# Substitutions in a minibinder against a MaoC-like protein

The target was a MaoC-like domain-containing protein from Geodermatophilaceae: MSQPTVFFEDLTVGRVFDLGAITVDRAEMIDFARRYDPQWYHVDPERAAASSWGDVIASGFFTASLCMKLYAENLLDRAAADTSPGMDELRWLAAVYGGDTLSLELTVEDAQPSSRSPELGTVSLRWVLSRDDVPVLRMRGRGWFRRREQLPD

The starting binder had 90 residues: MSREERRRREKEEAKRIALLAARELLERIRRGEVRPLDESPSGAFYRLEAKGVEGFAYVDRETNTIIVDPLKIGGKRNPFRSFQFPIEED

Co-folded model of the target and the binder:
């Protein structure tokens, strides 16, 4: 196991991370919706094609799962992360289709040392997932990260 | 003209029309002539019906931009997805 390279002190307010991109697999998108969000515009290609949508669109929760996948793989995997109390905002800003390539940008909005747990800090984060630089999803939430200076576990 | 060049030109035309529709929507919002479908401190969603565009728009108060999802243009499906524009201040 390699040591983490990202600690609380590295997550400074205003810092922006490019967390890569993922191309939406249409079959996976539809399979997710059939299991977890089986609304007609997500699972019924014939009906979706006849509608204003023009084709099936991703479940918003599938899009959020892709955002989390990029975050986990491209930051959390190398970070001294603990857990998270949850999300404070989740907004779906535009429809997402199979074949779309979505890029993730993460911004540190706030970072506060914990007075109750001196080994941790609370970091407020904003995720923006975009297609061709146009946002399709925004999330906000908080994470707990270990401080480098308080590192005996 | 290549197929790629023709498609690029068609996308730019769709973007231009989406901008005109966004501007009309913003003007109607300023005049109190439309109400949002959904509103929060961070932004508001609107139905977009202007300049032959049918779709949705999100006015983002944090970035002072408008995201336009022009599902149809001139009665035909728009294959080019959504566009984002800055909102000019008066």
């Amino acid at each position: 196991m390699s040591q983490p390279t990202v600690f609380f002190e590295d997550l400074t307010v205003g810092r922006v991370f490019d967390l890569g991109a993922i191309t939406v697999d249409r079959a996976e998108m539809i399979d997710f919706a059939r299991r977890y969000d089986p609304q007609w515009y997500h699972v019924d290609p014939e009906r979706a094609a006849a509608s204003s949508w023009g084709d099936v669109i991703a479940s918003g929760f599938f899009t959020a799962s892709l955002c989390m996948k990029l975050y986990a793989e491209n930051l959390l995997d190398r970070a001294a992360a603990d857990t998270s109390p949850g999300m404070d905002e989740l907004r779906w800003l535009a429809a997402v289709y199979g074949g779309d390539t979505l890029s993730l940008e993460l911004t540190v909005e706030d970072a506060q040392p914990s007075s109750r747990s001196p080994e941790l800090g609370t970091v407020s984060l904003r995720w923006v997932l975009s297609r061709d630089d146009v946002p399709v999803l925004r999330m906000r939430g908080r994470g707990w990260f270990r401080r480098r200076e308080q590192l005996p576990d | 003209m290549s197929r790629e060049e023709r498609r690029r030109r068609e996308k730019e035309e769709a973007k231009r029309i989406a901008l005109l529709a966004a501007r009309e929507l913003l003007e109607r919002i300023r005049r109190g002539e439309v109400r949002p479908l959904d509103e929060s401190p961070s932004g508001a969603f609107y139905r977009l019906e202007a300049k032959g565009v049918e779709g949705f728009a999100y006015v983002d108060r944090e970035t002072n931009t408008i995201i336009v999802d022009p599902l149809k243009i001139g009665g035909k499906r728009n294959p080019f997805r959504s566009f984002q524009f800055p909102i000019e201040e008066d």

The site on the target combined charged strand residues (Glu89, Arg91, Asp100, Arg131, Arg138 and Arg140) with nonpolar surface at Leu93, Val134 and Pro135. Loops contributed Ser51 to Gly54 and Leu93 to Tyr97. All structures were computed, so every binding effect described here is a prediction rather than a measurement. Each variant was built on the incumbent, the best design up to that point, and compared with it.

Variant 1. Carrying lysine in place of Arg77 and glutamate in place of Arg81, the binder was predicted to bind far worse and could not be placed reliably. Arg77 had hydrogen-bonded to the backbone of target Ala49, while Arg81 had lain against target Tyr97 and Arg131 and formed a salt bridge with Asp100. Glutamate would probably repel that aspartate, although the two substitutions were not separated.

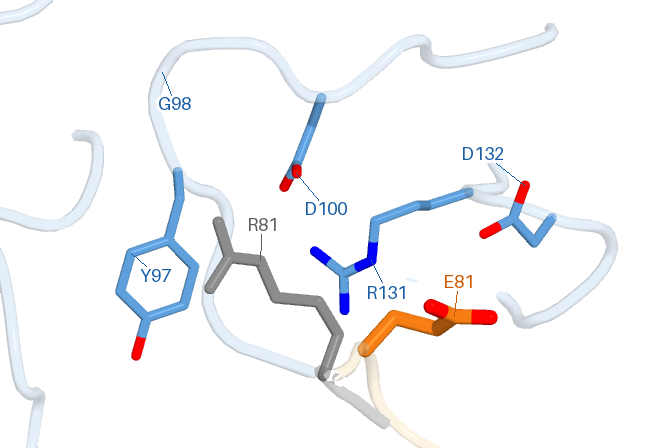
Glutamate in place of Arg81, laid onto the earlier pose near target Tyr97, Asp100 and Arg131, with the old side chain gray, the new one orange and target residues blue. Here and below, any dashes link polar atoms that lie close in one sampled model; the text follows the consensus of the predictions, so the two can differ.

Variant 2. With leucine in place of Asp60, the binder's predicted hold was far weaker, and no dependable bound arrangement emerged. This third-strand aspartate had formed a salt bridge with target Arg138. Leucine is similar in size but uncharged, which suggests that the charge pairing mattered.

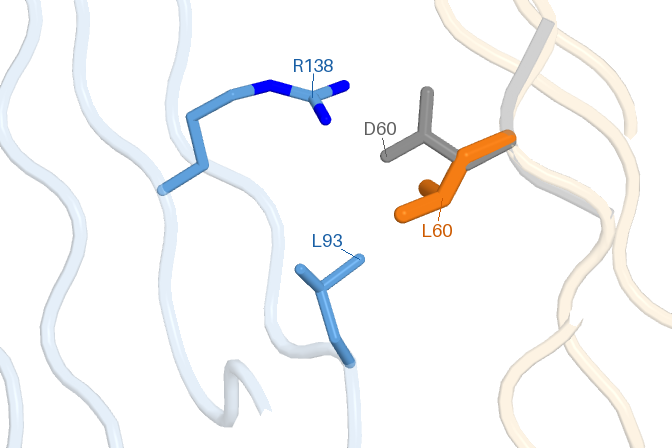
Leucine in place of Asp60, laid onto the earlier pose near target Leu93 and Arg138.

Variant 3. With serine in place of Phe56 and histidine in place of Phe83, the modelled binder held the target more firmly, and both were kept. The two strand phenylalanines had only grazed target Trp53 and Val134, respectively. Ser56 made no lasting contact, and His83 still just brushed Val134. A close approach of like charges, binder Glu62 and target Glu89, disappeared, so the benefit may have been indirect.

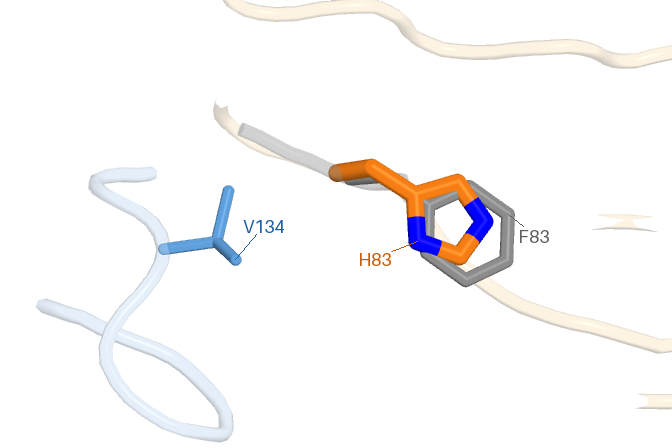
Histidine in place of Phe83, beside target Val134.

Variant 4. In the presence of isoleucine in place of Lys72 and threonine in place of Ser82, predicted binding appeared diminished, and the incumbent stayed. Ile72 rested against target Ser52, as lysine had. Thr82 turned glancing contacts into packing with target Ala94 and a hydrogen bond to Arg131. However, binder Ile67 lost its packing with target Leu93, and binder Leu71 with Ser52, perhaps outweighing those additions.

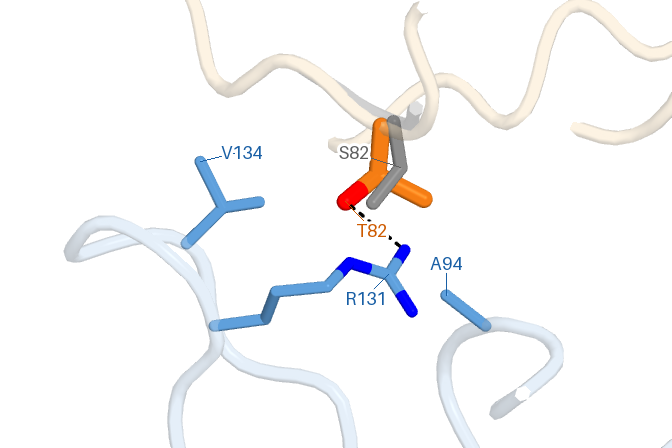
Threonine in place of Ser82, near target Ala94, Arg131 and Val134.

Variant 5. For glutamate in place of Asp69 and lysine in place of Gln84, the computed verdict was a gain, and both were carried forward. Glu69 preserved the hydrogen bond to the backbone of target Ala95, while its packing moved from Ala94 to Ala95. Lys84 kept contact with target Val134 and traded Pro135 for Asp133, hydrogen-bonding to its backbone. A positive side chain may suit that acidic neighbor, but either substitution could have supplied the gain.

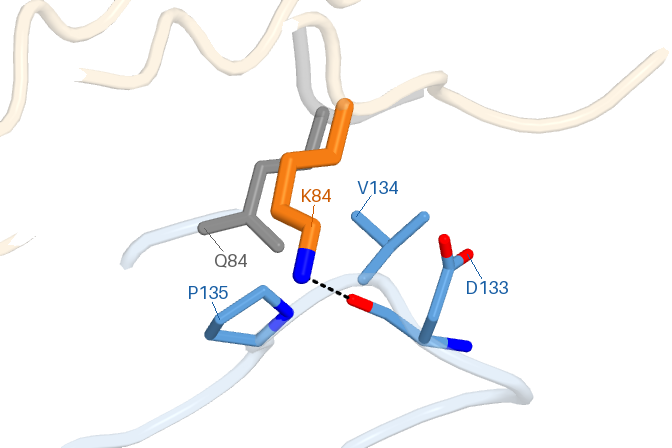
Lysine in place of Gln84, near target Asp133, Val134 and Pro135.

Variant 6. Introduced into the incumbent, glutamate in place of Ile67 and tyrosine in place of Leu71 produced a large predicted loss, with no trustworthy pose. Ile67 had covered target Leu93 and Pro135, and Leu71 had met target Ser52 and Trp53. Burying a charge on nonpolar surface, crowding the loop with a ring, or both could have been responsible.

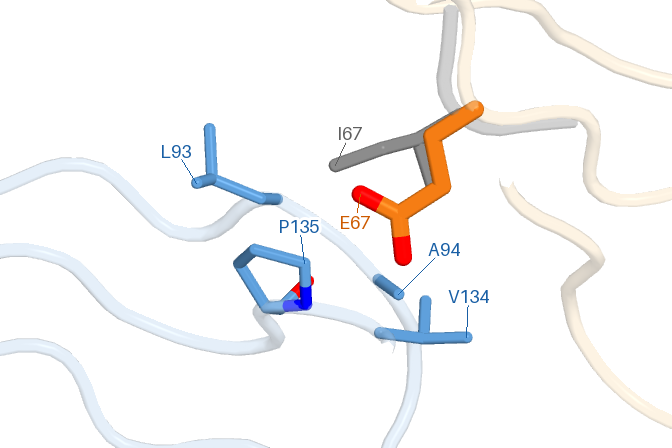
Glutamate in place of Ile67, laid onto the earlier pose near target Leu93 and Pro135.

Variant 7. Carrying tyrosine in place of Glu62, the binder was predicted to bind far worse. This loop position gave up a salt bridge with target Arg140 and leaned on Arg126 instead. Neither that packing nor a new backbone hydrogen bond from binder Ser82 to target Arg131 seemed to compensate for the lost charge pair.

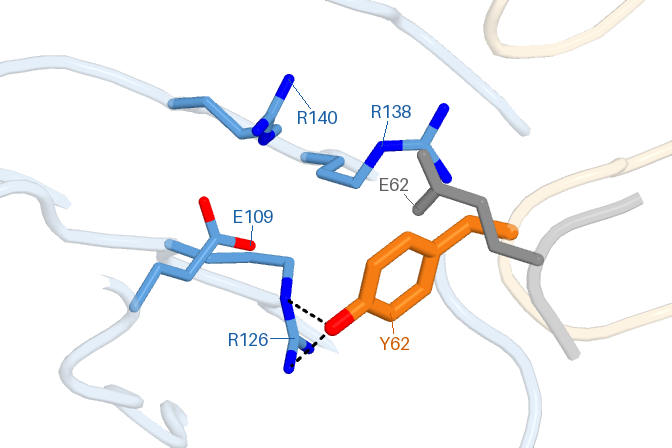
Tyrosine in place of Glu62, near target Arg126, Arg138 and Arg140.

Variant 8. In the variant with isoleucine in place of Lys72, the computed hold was stronger, making it the incumbent. Both side chains only skimmed target Ser52, so direct contact explained little, though binder Ser82 gained a backbone hydrogen bond to target Arg131. The result cast suspicion on threonine in variant 4, with the caveat that positions 69 and 84 had since changed.

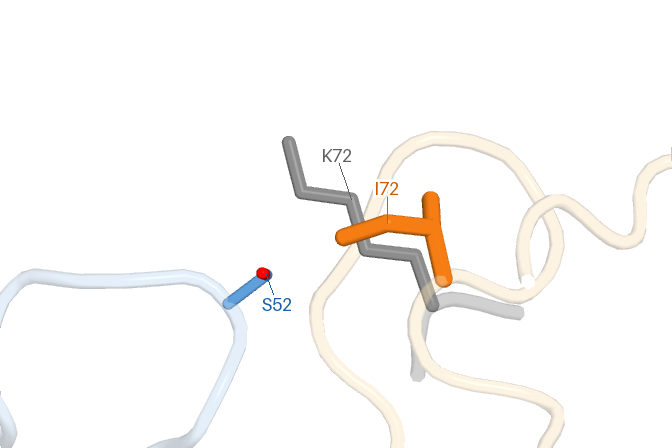
Isoleucine in place of Lys72, beside target Ser52.

Variant 9. With glutamate in place of Asp38, the modelled binder held the target about as firmly, and aspartate was retained. Either acid reached from the first strand to form a salt bridge with target Arg91, apparently leaving room for a difference in length.

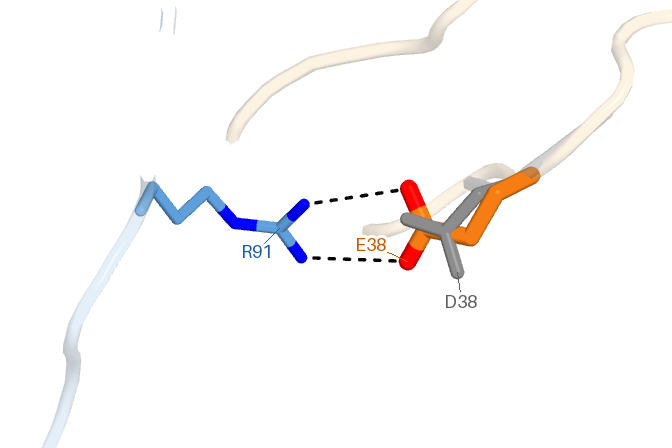
Glutamate in place of Asp38, beside target Arg91.

Variant 10. In the presence of glutamine in place of Asp60 and leucine in place of His83, predicted binding appeared greatly diminished, and the binder shifted. Gln60 lost the bridge to target Arg138 and merely brushed Asp133, while Leu83 found no consistent partner. Binder Asp38 took up Arg138, but binder Ser42 lost its hydrogen bonds to target Glu89 and Arg138, and binder Tyr58 left target Leu93. Alongside variant 2, this suggested that position 60 needed its charge, though Leu83 may have contributed.

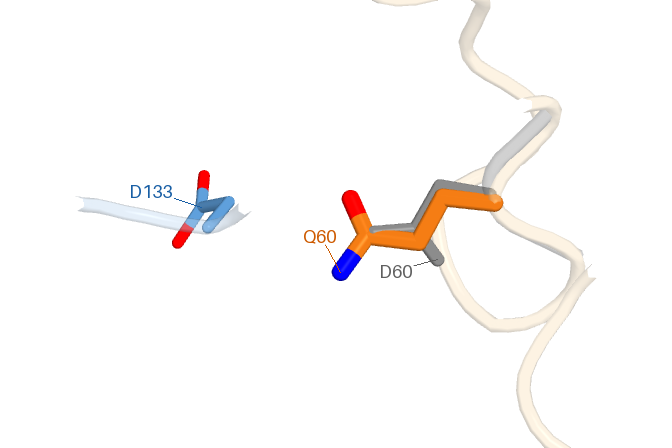
Glutamine in place of Asp60, near target Asp133, with the old binder laid onto the new pose.

Variant 11. For leucine in place of Phe45 and lysine in place of Glu69, the computed verdict was a heavy loss, without a credible pose. Phe45 had only lightly touched target Arg91, Trp92 and Leu93, whereas Glu69 had hydrogen-bonded to the Ala95 backbone. Lysine cannot accept such a bond, making it a plausible but unisolated cause.

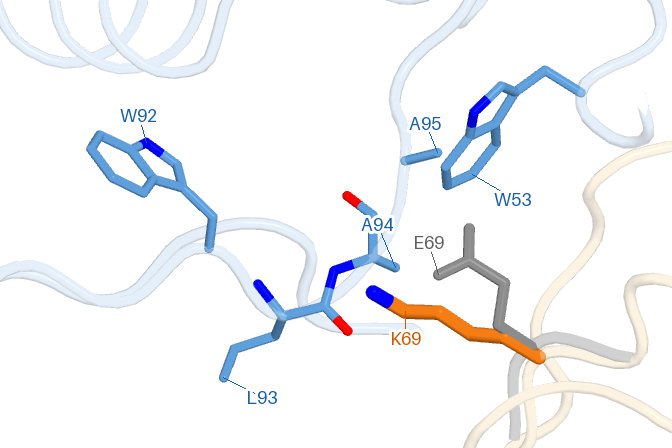
Lysine in place of Glu69, laid onto the earlier pose near target Trp53, Ala94 and Ala95.

Variant 12. Introduced into the incumbent, phenylalanine in place of Arg28 produced a predicted gain and was kept. Neither residue at this first-helix position made sustained contact with the target. Binder Arg81 acquired a hydrogen bond to the backbone of target Ala95, but the contacts did not explain how the substitution brought that about.

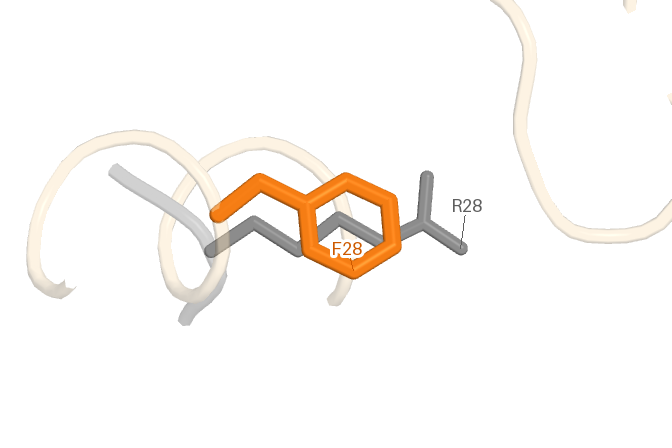
Phenylalanine in place of Arg28, with no target residue close enough to draw.

Variant 13. Carrying methionine in place of Leu71 and alanine in place of Arg81, the binder was predicted to bind far worse. Met71 preserved the packing with target Ser52 and Trp53. Ala81 surrendered the contacts with target Ala95, Tyr97 and Asp100 and scarcely reached Arg131. Binder Ile72 and Ser82 each lost a contact too. Removing arginine seemed the likelier cause, consistent with variant 1, although neither variant tested it alone.

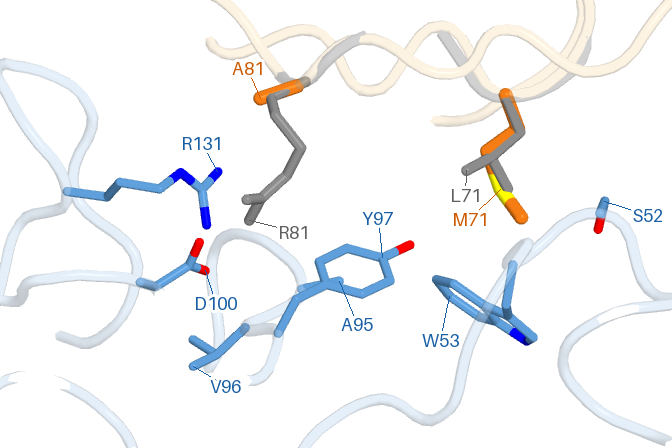
Alanine in place of Arg81 and methionine in place of Leu71, near target Ser52, Trp53, Tyr97, Asp100 and Arg131.

Variant 14. In the variant with leucine in place of Glu69, the predicted hold was far weaker, and the binder's placement became uncertain. A leucine side chain cannot make the hydrogen bond to the backbone of target Ala95. Both acids had made it, so this position probably needed an acceptor.

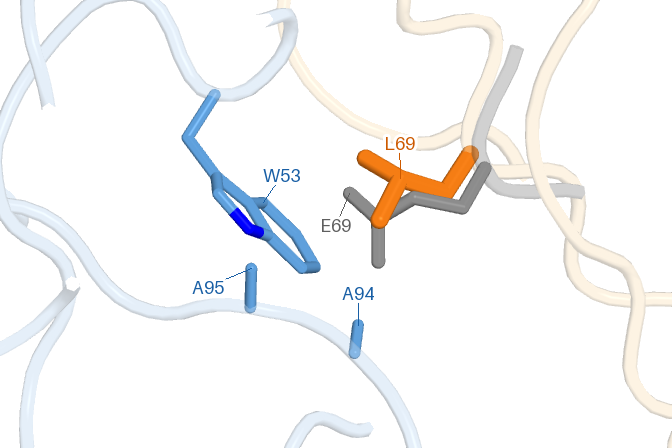
Leucine in place of Glu69, near target Trp53, Ala94 and Ala95.

Variant 15. With phenylalanine in place of Ser82, the modelled binder held the target much less firmly. The ring lay against target Ala94, Ala95, Arg131 and Val134, but serine's hydrogen bonds to Arg131 vanished. Binder Ile67 also lost target Leu93, and binder Arg81 lost its bond to Ala95. As with threonine, extra bulk may have displaced neighboring contacts.

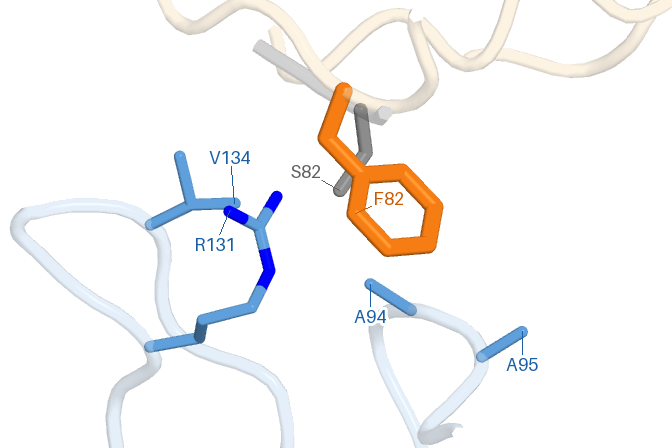
Phenylalanine in place of Ser82, near target Ala94, Ala95, Arg131 and Val134.

The best design was variant 12, predicted to bind far better than the start. It carried Phe28, Ser56, Glu69, Ile72, His83 and Lys84: MSREERRRREKEEAKRIALLAARELLEFIRRGEVRPLDESPSGAFYRLEAKGVEGSAYVDRETNTIIVEPLIIGGKRNPFRSHKFPIEED

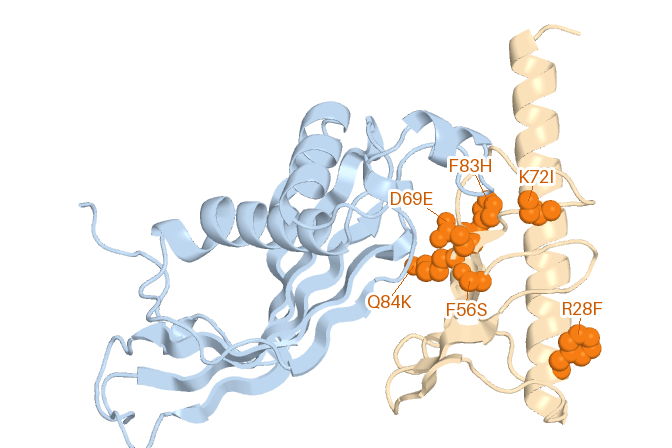
The final complex, with the target pale blue, the binder pale orange and side chains that differ from the start as orange spheres.

The predictions favored acidic binder residues at 38, 60 and 62, facing target Arg91, Arg138 and Arg140, and an acceptor at 69 for the target's Ala95 backbone. They also favored a small serine at 82 beside target Arg131, and isoleucine over lysine at 72. On the weaker evidence of paired substitutions, they supported arginine at 81 for target Asp100 and Tyr97, lysine at 84 near target Asp133, and aliphatic side chains at 67 and 71 against target Leu93 and Trp53. Binder Ser42 and Tyr58 added hydrogen bonds to target Arg138 but were never varied. The changes to avoid, by these predictions, were removing the acids at 60, 62 or 69 and enlarging residue 82, since new packing did not make up for the contacts it displaced.